# Fitting a minibinder to a Cohaesibacter protein

How does a small protein grip a surface where greasy and charged groups lie side by side? This site mixes methionines, isoleucines and aromatic rings with exposed backbone, an arginine and several acids. A binder has to cover the nonpolar parts without stranding polar groups away from water.

The target is an Activator of Hsp90 ATPase homologue 1/2-like C-terminal domain-containing protein from Cohaesibacter: MLKPIVKVIEVPCDALAAYQLFSMGMGSWWPLETRSISIHSTGMPAKALETDPVAGGAIIEIASDDTRHVWGCFADCDQPNSLAINFHMGQPLDHATYLTVSFLQMNAHRTLVKLVHGGWDSYGAIAAMMRDGYDTGWNEIFCFHYARSCEKPRFLRRA

The starting design is a helical minibinder of 65 residues: QKKLSPEKLEQVEQILFIQFFSDDPDLDEEEVIEVLDLDDDEEEVFLEIAEKHKKFLKKFKKRRR

Modelled complex:
Amino acid sequence: MLKPIVKVIEVPCDALAAYQLFSMGMGSWWPLETRSISIHSTGMPAKALETDPVAGGAIIEIASDDTRHVWGCFADCDQPNSLAINFHMGQPLDHATYLTVSFLQMNAHRTLVKLVHGGWDSYGAIAAMMRDGYDTGWNEIFCFHYARSCEKPRFLRRA
Amino acid sequence: QKKLSPEKLEQVEQILFIQFFSDDPDLDEEEVIEVLDLDDDEEEVFLEIAEKHKKFLKKFKKRRR
């Protein structure tokens, strides 16, 4: 029984900005040129990632030929406190994992953001390899790219 | 002639995807053979798939120069 991945960072913006950057702004910080279904399957980078951050809303990669690849969907959206996502990156749904992101405002200008990624046992024999790969991937995607986007919060006050 | 079962093929494809997602530059092919309990024929098929994938990835690294 594999434990969830847990990543914790502190970002220099308030919880609402951190929440909106993660959910609505995912296409602005996710490294689509190196981490997408399009680049893995065809070698062509995805041109966009679109999110609909409401319960039932999808996370959709737009390929260069306008083909759509679903990464998952929001299971719950509690702005600015937390997101829950059914996350599969195009894998069969019986191997879907869960992703939760929580935002705890420490003061007016700083927020603690916690990412939890679990459900690994659904992968059976390869569960440890899948968990290990995602664990490493989140270091670049979440701990670096998302965290860096929070240093220059373009979504704050639309200004 | 020899093929991976649909289940093992799906698992191989998932492993190749996650190698792409991770920061690990190389696939541990012996670990995959052990984890999936591949026999000699299945191993041969897997290694061919892995080599194609490796060539695919190298092609894009060269283009990004």

None of these binders has been made or tested; all structures and outcomes are computed. Each mutant is compared with the parent, meaning the best design up to that point.

## Q14S and F56K

How does Q14S with F56K rate as a change to binding? Beneficial, the prediction says.

On the binder's first helix, Q14 rests against target Y123, I126 and M130. Serine keeps the M130 contact and forms a hydrogen bond to target Q91. On the third helix, F56 lies against target H40 and G43, while lysine only grazes H40. Either change could account for the gain, and both carry forward.

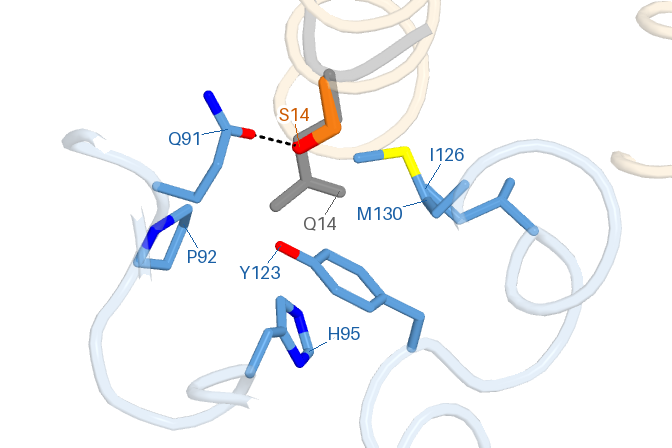
Q14S near target Q91, I126 and M130, with the old side chain in gray, the new one in orange and target residues in blue. Here and below, any dashes link polar atoms that lie close in one sampled model; the text follows the consensus of the predictions, so the two can differ.

## I18A, S22A and E31R

Does the mutant with I18A, S22A and E31R improve binding? Yes, an improvement is predicted.

On the first helix, A18 gives up isoleucine's contact with target G133 but still meets M130 and Y134. A22, like the serine, sits against target G133 and T136. On the second helix, R31 keeps the contact with target M129 and adds a salt bridge to D132, which glutamate could not form. Charge pairing and alanine's preference for helices may both help. This mutant becomes the parent.

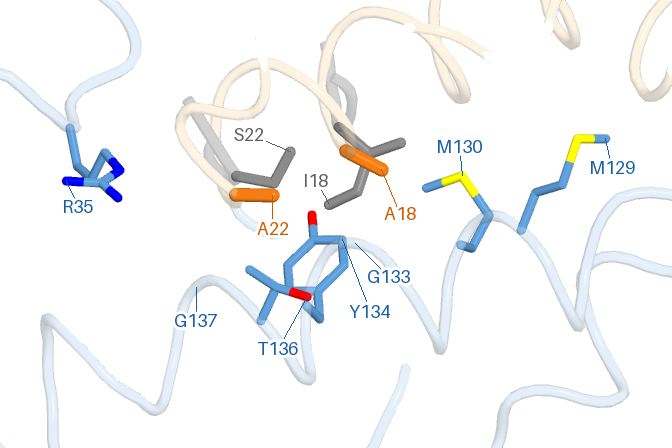
I18A and S22A beside target M130, G133, Y134 and T136.

## E10Q, S14N, E29P and F60L

True or false: E10Q, S14N, E29P and F60L together change binding very little? True, as modelled.

Binder position 10 still touches target P92, N14 loses the hydrogen bond to target Q91, and position 29 has no steady contact either way. On the third helix, F60 covers target I39, T42 and G43. Leucine keeps only I39, while binder R63 gains a hydrogen bond to the G43 backbone. Gains may offset losses, and the parent stays.

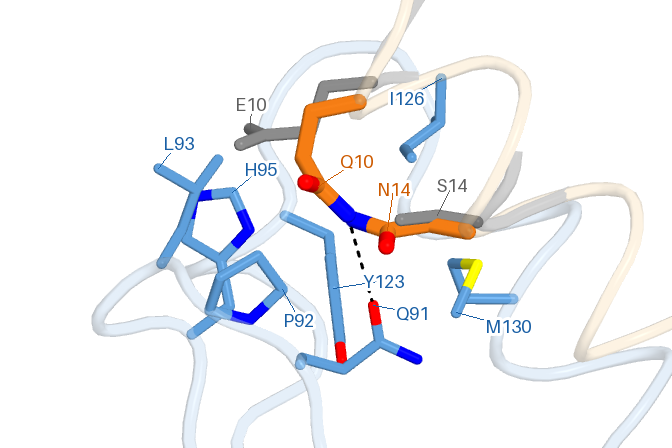
S14N and E10Q near target Q91, P92 and M130.

## S14Q, L16K and F60L

Suppose we swap in S14Q, L16K and F60L: is that an upgrade? No, the prediction is more of a wash.

The restored glutamine trades the bond to target Q91 for its old contacts with Y123 and I126, suggesting that this bond is dispensable. K16 skims target H40 just as leucine does, and L60 again comes with binder R63's backbone bond. None of the changes is kept.

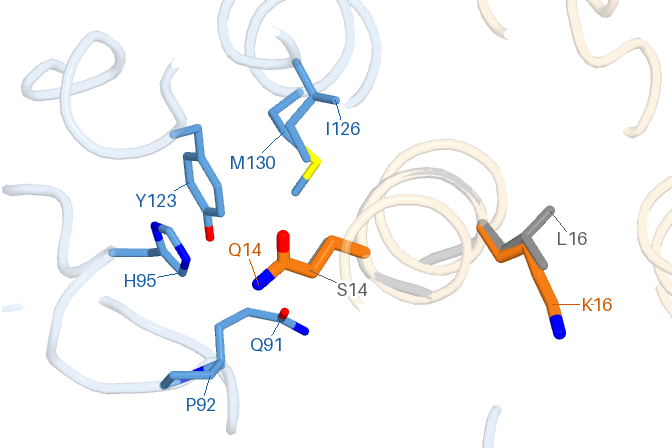
S14Q and L16K, with target Q91, Y123, I126 and M130.

## L16K and F60L

Do L16K and F60L alone make a weaker binder? No, predicted binding is essentially unchanged.

Position 16 remains at the fringe of target H40. L60 only brushes target I39 and G43, and binder R63 again bonds to the G43 backbone. The ring at position 60 seems replaceable, but the parent stays.

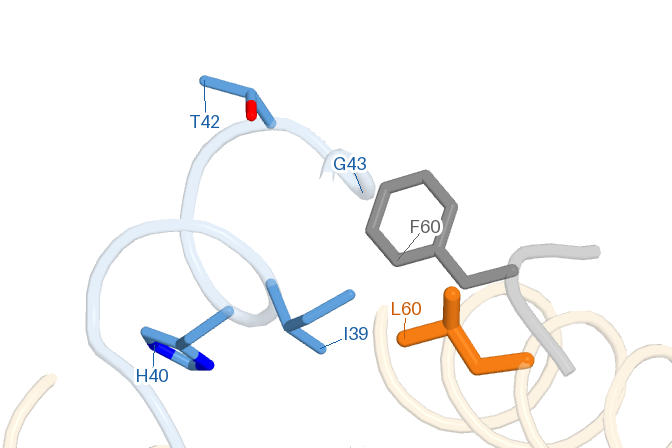
F60L beside target I39, H40, T42 and G43.

## I15R, F20W and F21D

Is the mutant with I15R, F20W and F21D a stronger binder than the parent? No, it is predicted to be far weaker.

In the parent, I15 lies against target I126 and M129, and F20 spans target T34, R35, S36, I39 and H40. F21 nestles among target W30, M89, Y134, G137, W138 and I141. The mutant cannot be placed reliably, so its contacts are unknown. Putting charges into greasy surroundings is a likely cause, though the three changes cannot be separated.

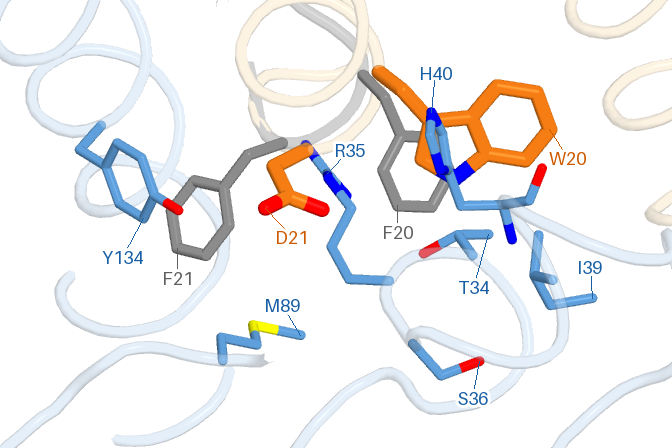
F21D and F20W laid onto the parent's pose, near target R35, H40, M89 and Y134.

## F21I, V32I and F60L

How do F21I, V32I and F60L rate for binding? Most likely neutral, by the prediction.

I21 keeps a backbone hydrogen bond to target R35 and still touches M89 and Y134, but no longer reaches W30, G137, W138 or I141. On the second helix, I32 meets target M129 more fully than valine does, while L60 holds only target I39. The contacts do not make clear why the retreat at position 21 costs so little. The parent stays.

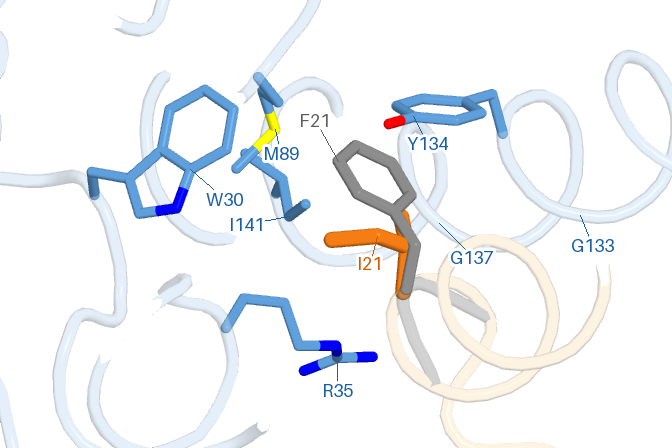
F21I among target W30, R35, M89, Y134 and I141.

## F17L, F20L and F60L

Do F17L, F20L and F60L improve binding? No, the computed result is a regression.

On the first helix, L17 keeps target H40 and M89 but exchanges Y134 for Q91. L20 holds target I39 and H40 while losing T34, R35 and S36. Since F60L is tolerated in other mutants, suspicion falls on positions 17 and 20, where leucine may cover too little surface.

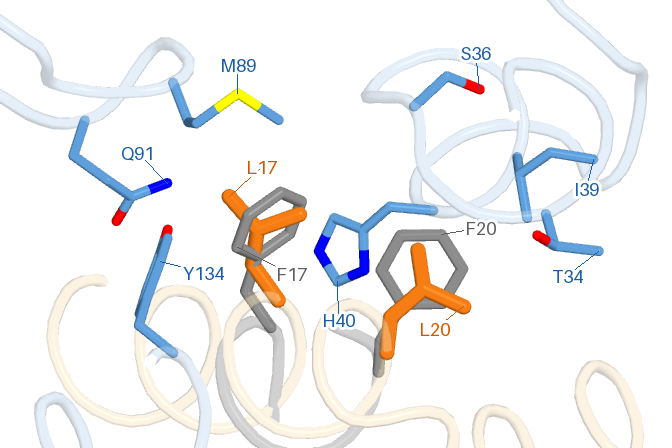
F20L and F17L near target T34, S36, H40, M89 and Y134.

## Q11V, S14V and R64M

True or false: Q11V, S14V and R64M leave binding much as it is? False; predicted binding deteriorates.

V11 keeps the contact with target I126. V14 touches target P92 and M130, but its side chain cannot hydrogen-bond to Q91. Near the binder's end, M64 keeps target T34 and adds E33, without arginine's positive charge to complement that acid. Binder R31 also loses its salt bridge, so several polar losses may be adding up.

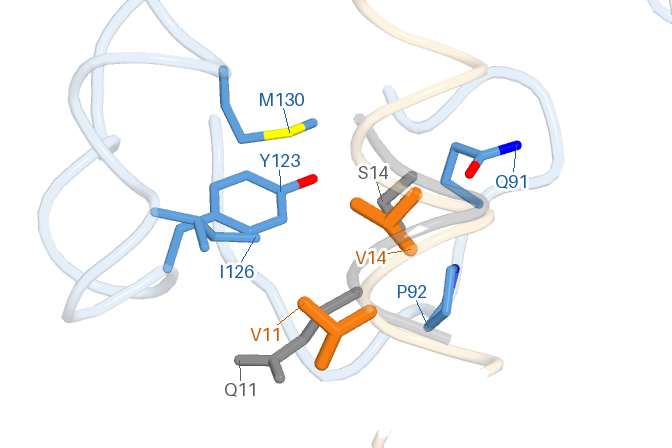
S14V and Q11V beside target Q91, P92, I126 and M130.

## F17Y, F20W and R31A

Would swapping in F17Y, F20W and R31A be an upgrade? No, a downgrade is expected.

Both larger rings gain hydrogen bonds to the target's backbone, Y17 at M89 and W20 at T34. Meanwhile, A31 loses the salt bridge to target D132 and hardly reaches M129. That loss may outweigh the new bonds, which must themselves repay the cost of taking polar groups out of water.

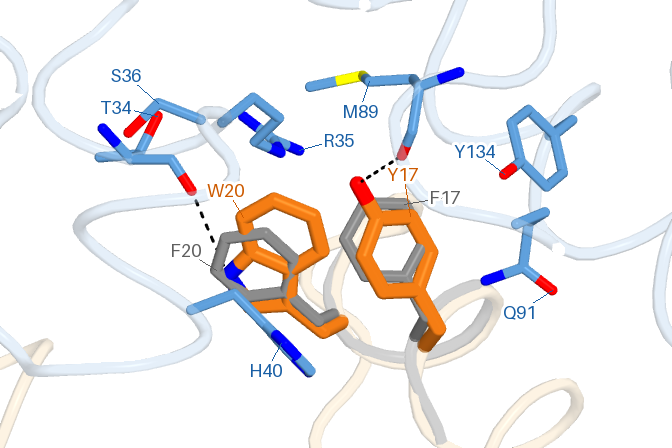
F20W and F17Y with target T34, H40, M89, Q91 and Y134.

## E7K, F21L, V32T and H53F

Do E7K, F21L, V32T and H53F weaken the binder? Yes, it is modelled as weaker.

L21 retains target M89, Y134 and the backbone bond to R35, but leaves the rest of phenylalanine's pocket. On the third helix, F53 touches target H40 without histidine's hydrogen bond. Position 7 stays off the interface, and position 32 still just skims target M129. Binder F17 and F20 also lose contacts, so a looser fit of the first helix is plausible.

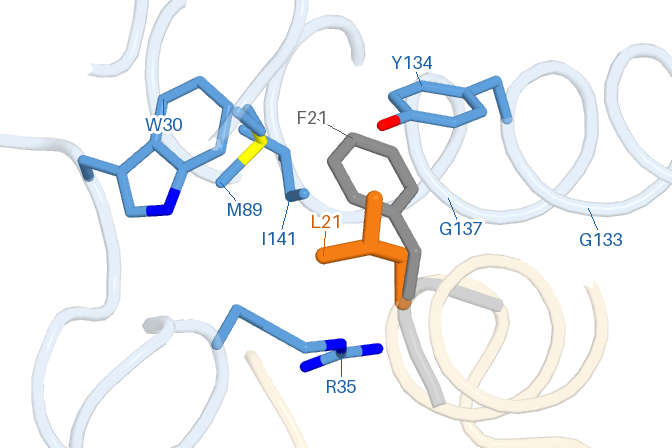
F21L among target W30, M89, Y134, G137 and I141.

## Q11H, I15Y and L36A

Does the mutant with Q11H, I15Y and L36A bind more strongly than the parent? No, far more weakly, according to the prediction.

H11 still meets target I126, but Y15 loses that residue and keeps only M129. On the second helix, A36 gives up leucine's light touch on I126. Binder E10, S14 and A18 lose contacts too. Tyrosine may be too bulky here, or trimming L36 may undermine the binder's own packing.

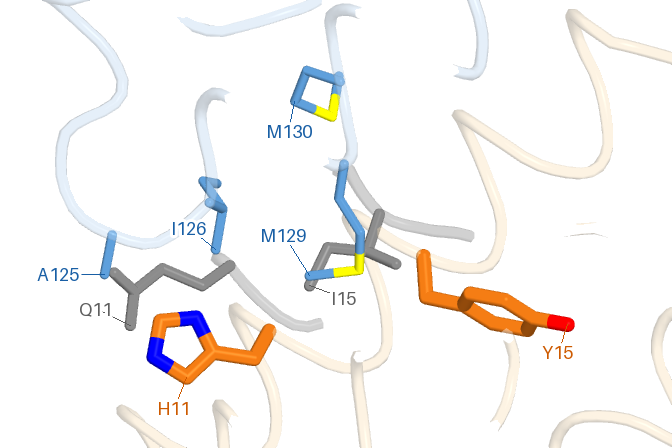
I15Y and Q11H beside target A125, I126, M129 and M130.

## F21I and D39N

How does F21I with D39N rate? Probably neutral for predicted binding.

Binder position 39 lies in a loop with no steady target contact before or after. I21 again sits against target R35, M89 and Y134, leaving the rest of the pocket. Isoleucine thus appears tolerable without help from V32I or F60L, though the parent stays.

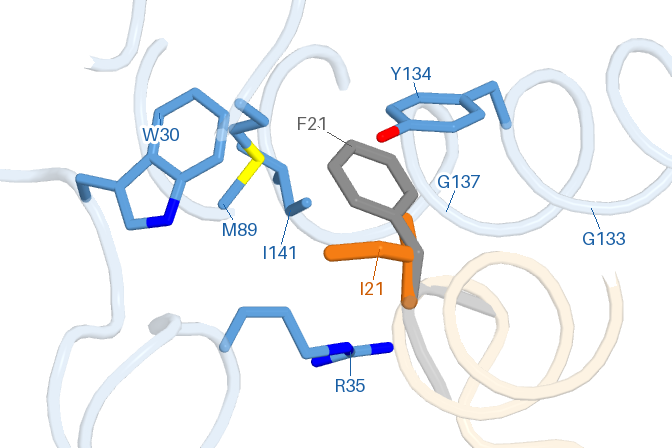
F21I with target R35, M89, G133 and Y134.

## F21L and F60V

Is F21L with F60V an improvement? No, predicted binding regresses.

V60 keeps only target I39, and L21 touches target R35, M89 and Y134, just as isoleucine does. Both mutants carrying L21 fare worse while both carrying I21 hold level, hinting that side-chain branching matters. The contacts do not explain the difference, however, and F60V may contribute.

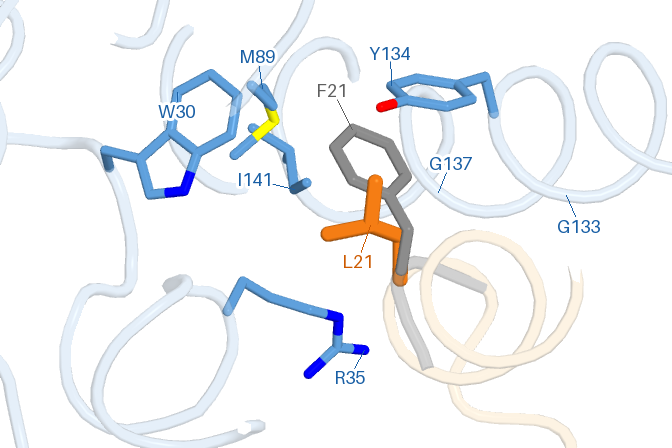
F21L beside target W30, R35, M89 and Y134.

## E7K, L16K, H53F and F60L

True or false: E7K, L16K, H53F and F60L have little effect on binding? False; predicted binding improves.

K7 makes no steady contact, K16 grazes target H40, and F53 loses histidine's bond to H40. L60 only brushes target I39 and G43. Elsewhere, binder K56 and R63 gain hydrogen bonds to the backbone of target S41 and G43, and binder D23 meets target R35.

L16K with F60L is neutral by itself, which points to E7K, H53F or their combination with that pair. Any such effect looks indirect, perhaps through a resettled third helix or altered overall charge. All four changes carry forward.

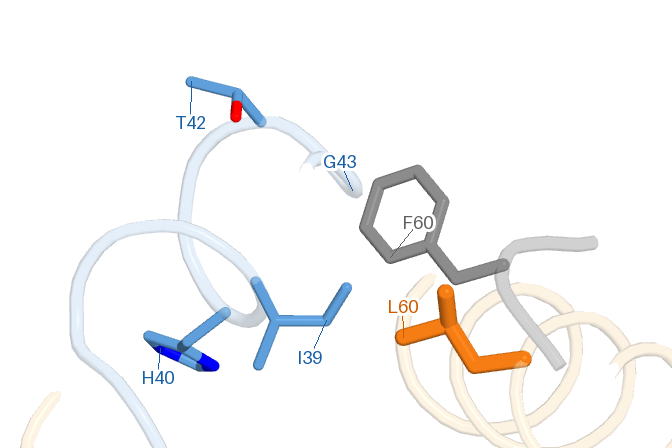
F60L near target I39, H40, T42 and G43.

## A18G and K54R

Suppose A18G and K54R go into this parent: is that an upgrade? No, it is computed to be about even.

Without alanine's methyl group, G18 only skims target M130, G133 and Y134. Position 54, on the third helix, has no steady contact as either residue. The methyl seems to contribute little, and neither change is kept.

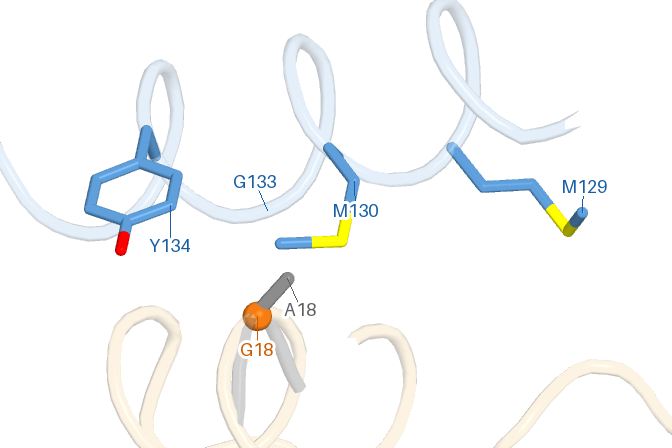
A18G beside target M129, M130, G133 and Y134.

## The resulting design

The best design overall carries E7K, Q14S, L16K, I18A, S22A, E31R, H53F, F56K and F60L. It has a confidently modelled interface and is predicted to bind far better than the start.

Its sequence is: QKKLSPKKLEQVESIKFAQFFADDPDLDEERVIEVLDLDDDEEEVFLEIAEKFKKKLKKLKKRRR

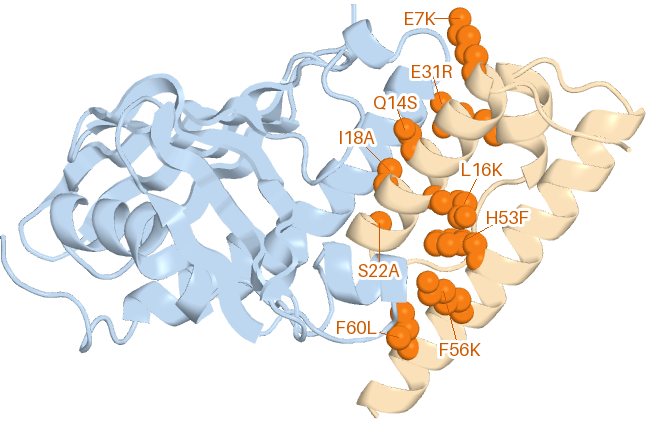
The final complex, with the target in pale blue, the binder in pale orange and side chains that differ from the start as orange spheres.

## What this target wants

The predictions favor a nonpolar face on the binder's first helix: I15 against target I126 and M129, F17 between target H40 and Y134, F20 across target T34, I39 and H40, and F21 in the pocket lined by target W30, M89 and Y134. Isoleucine is tolerated at position 21. Small residues suit positions 18 and 22, and position 14 accepts serine, asparagine or glutamine.

Around that face, the favored design uses long, positively charged side chains. Binder R31 pairs with target D132, while K56 and R63 bond to the target's backbone at H40, S41 and G43. Positions 56 and 60 need no aromatic ring.

The predictions disfavor mutants with charges at positions 15 and 21, tyrosine at 15, leucine at 21, leucines or larger rings at 17 and 20, valines at 11 and 14, or alanine at 31 or 36. Each of these comes bundled with other changes, so the warnings apply most firmly to the combinations tried.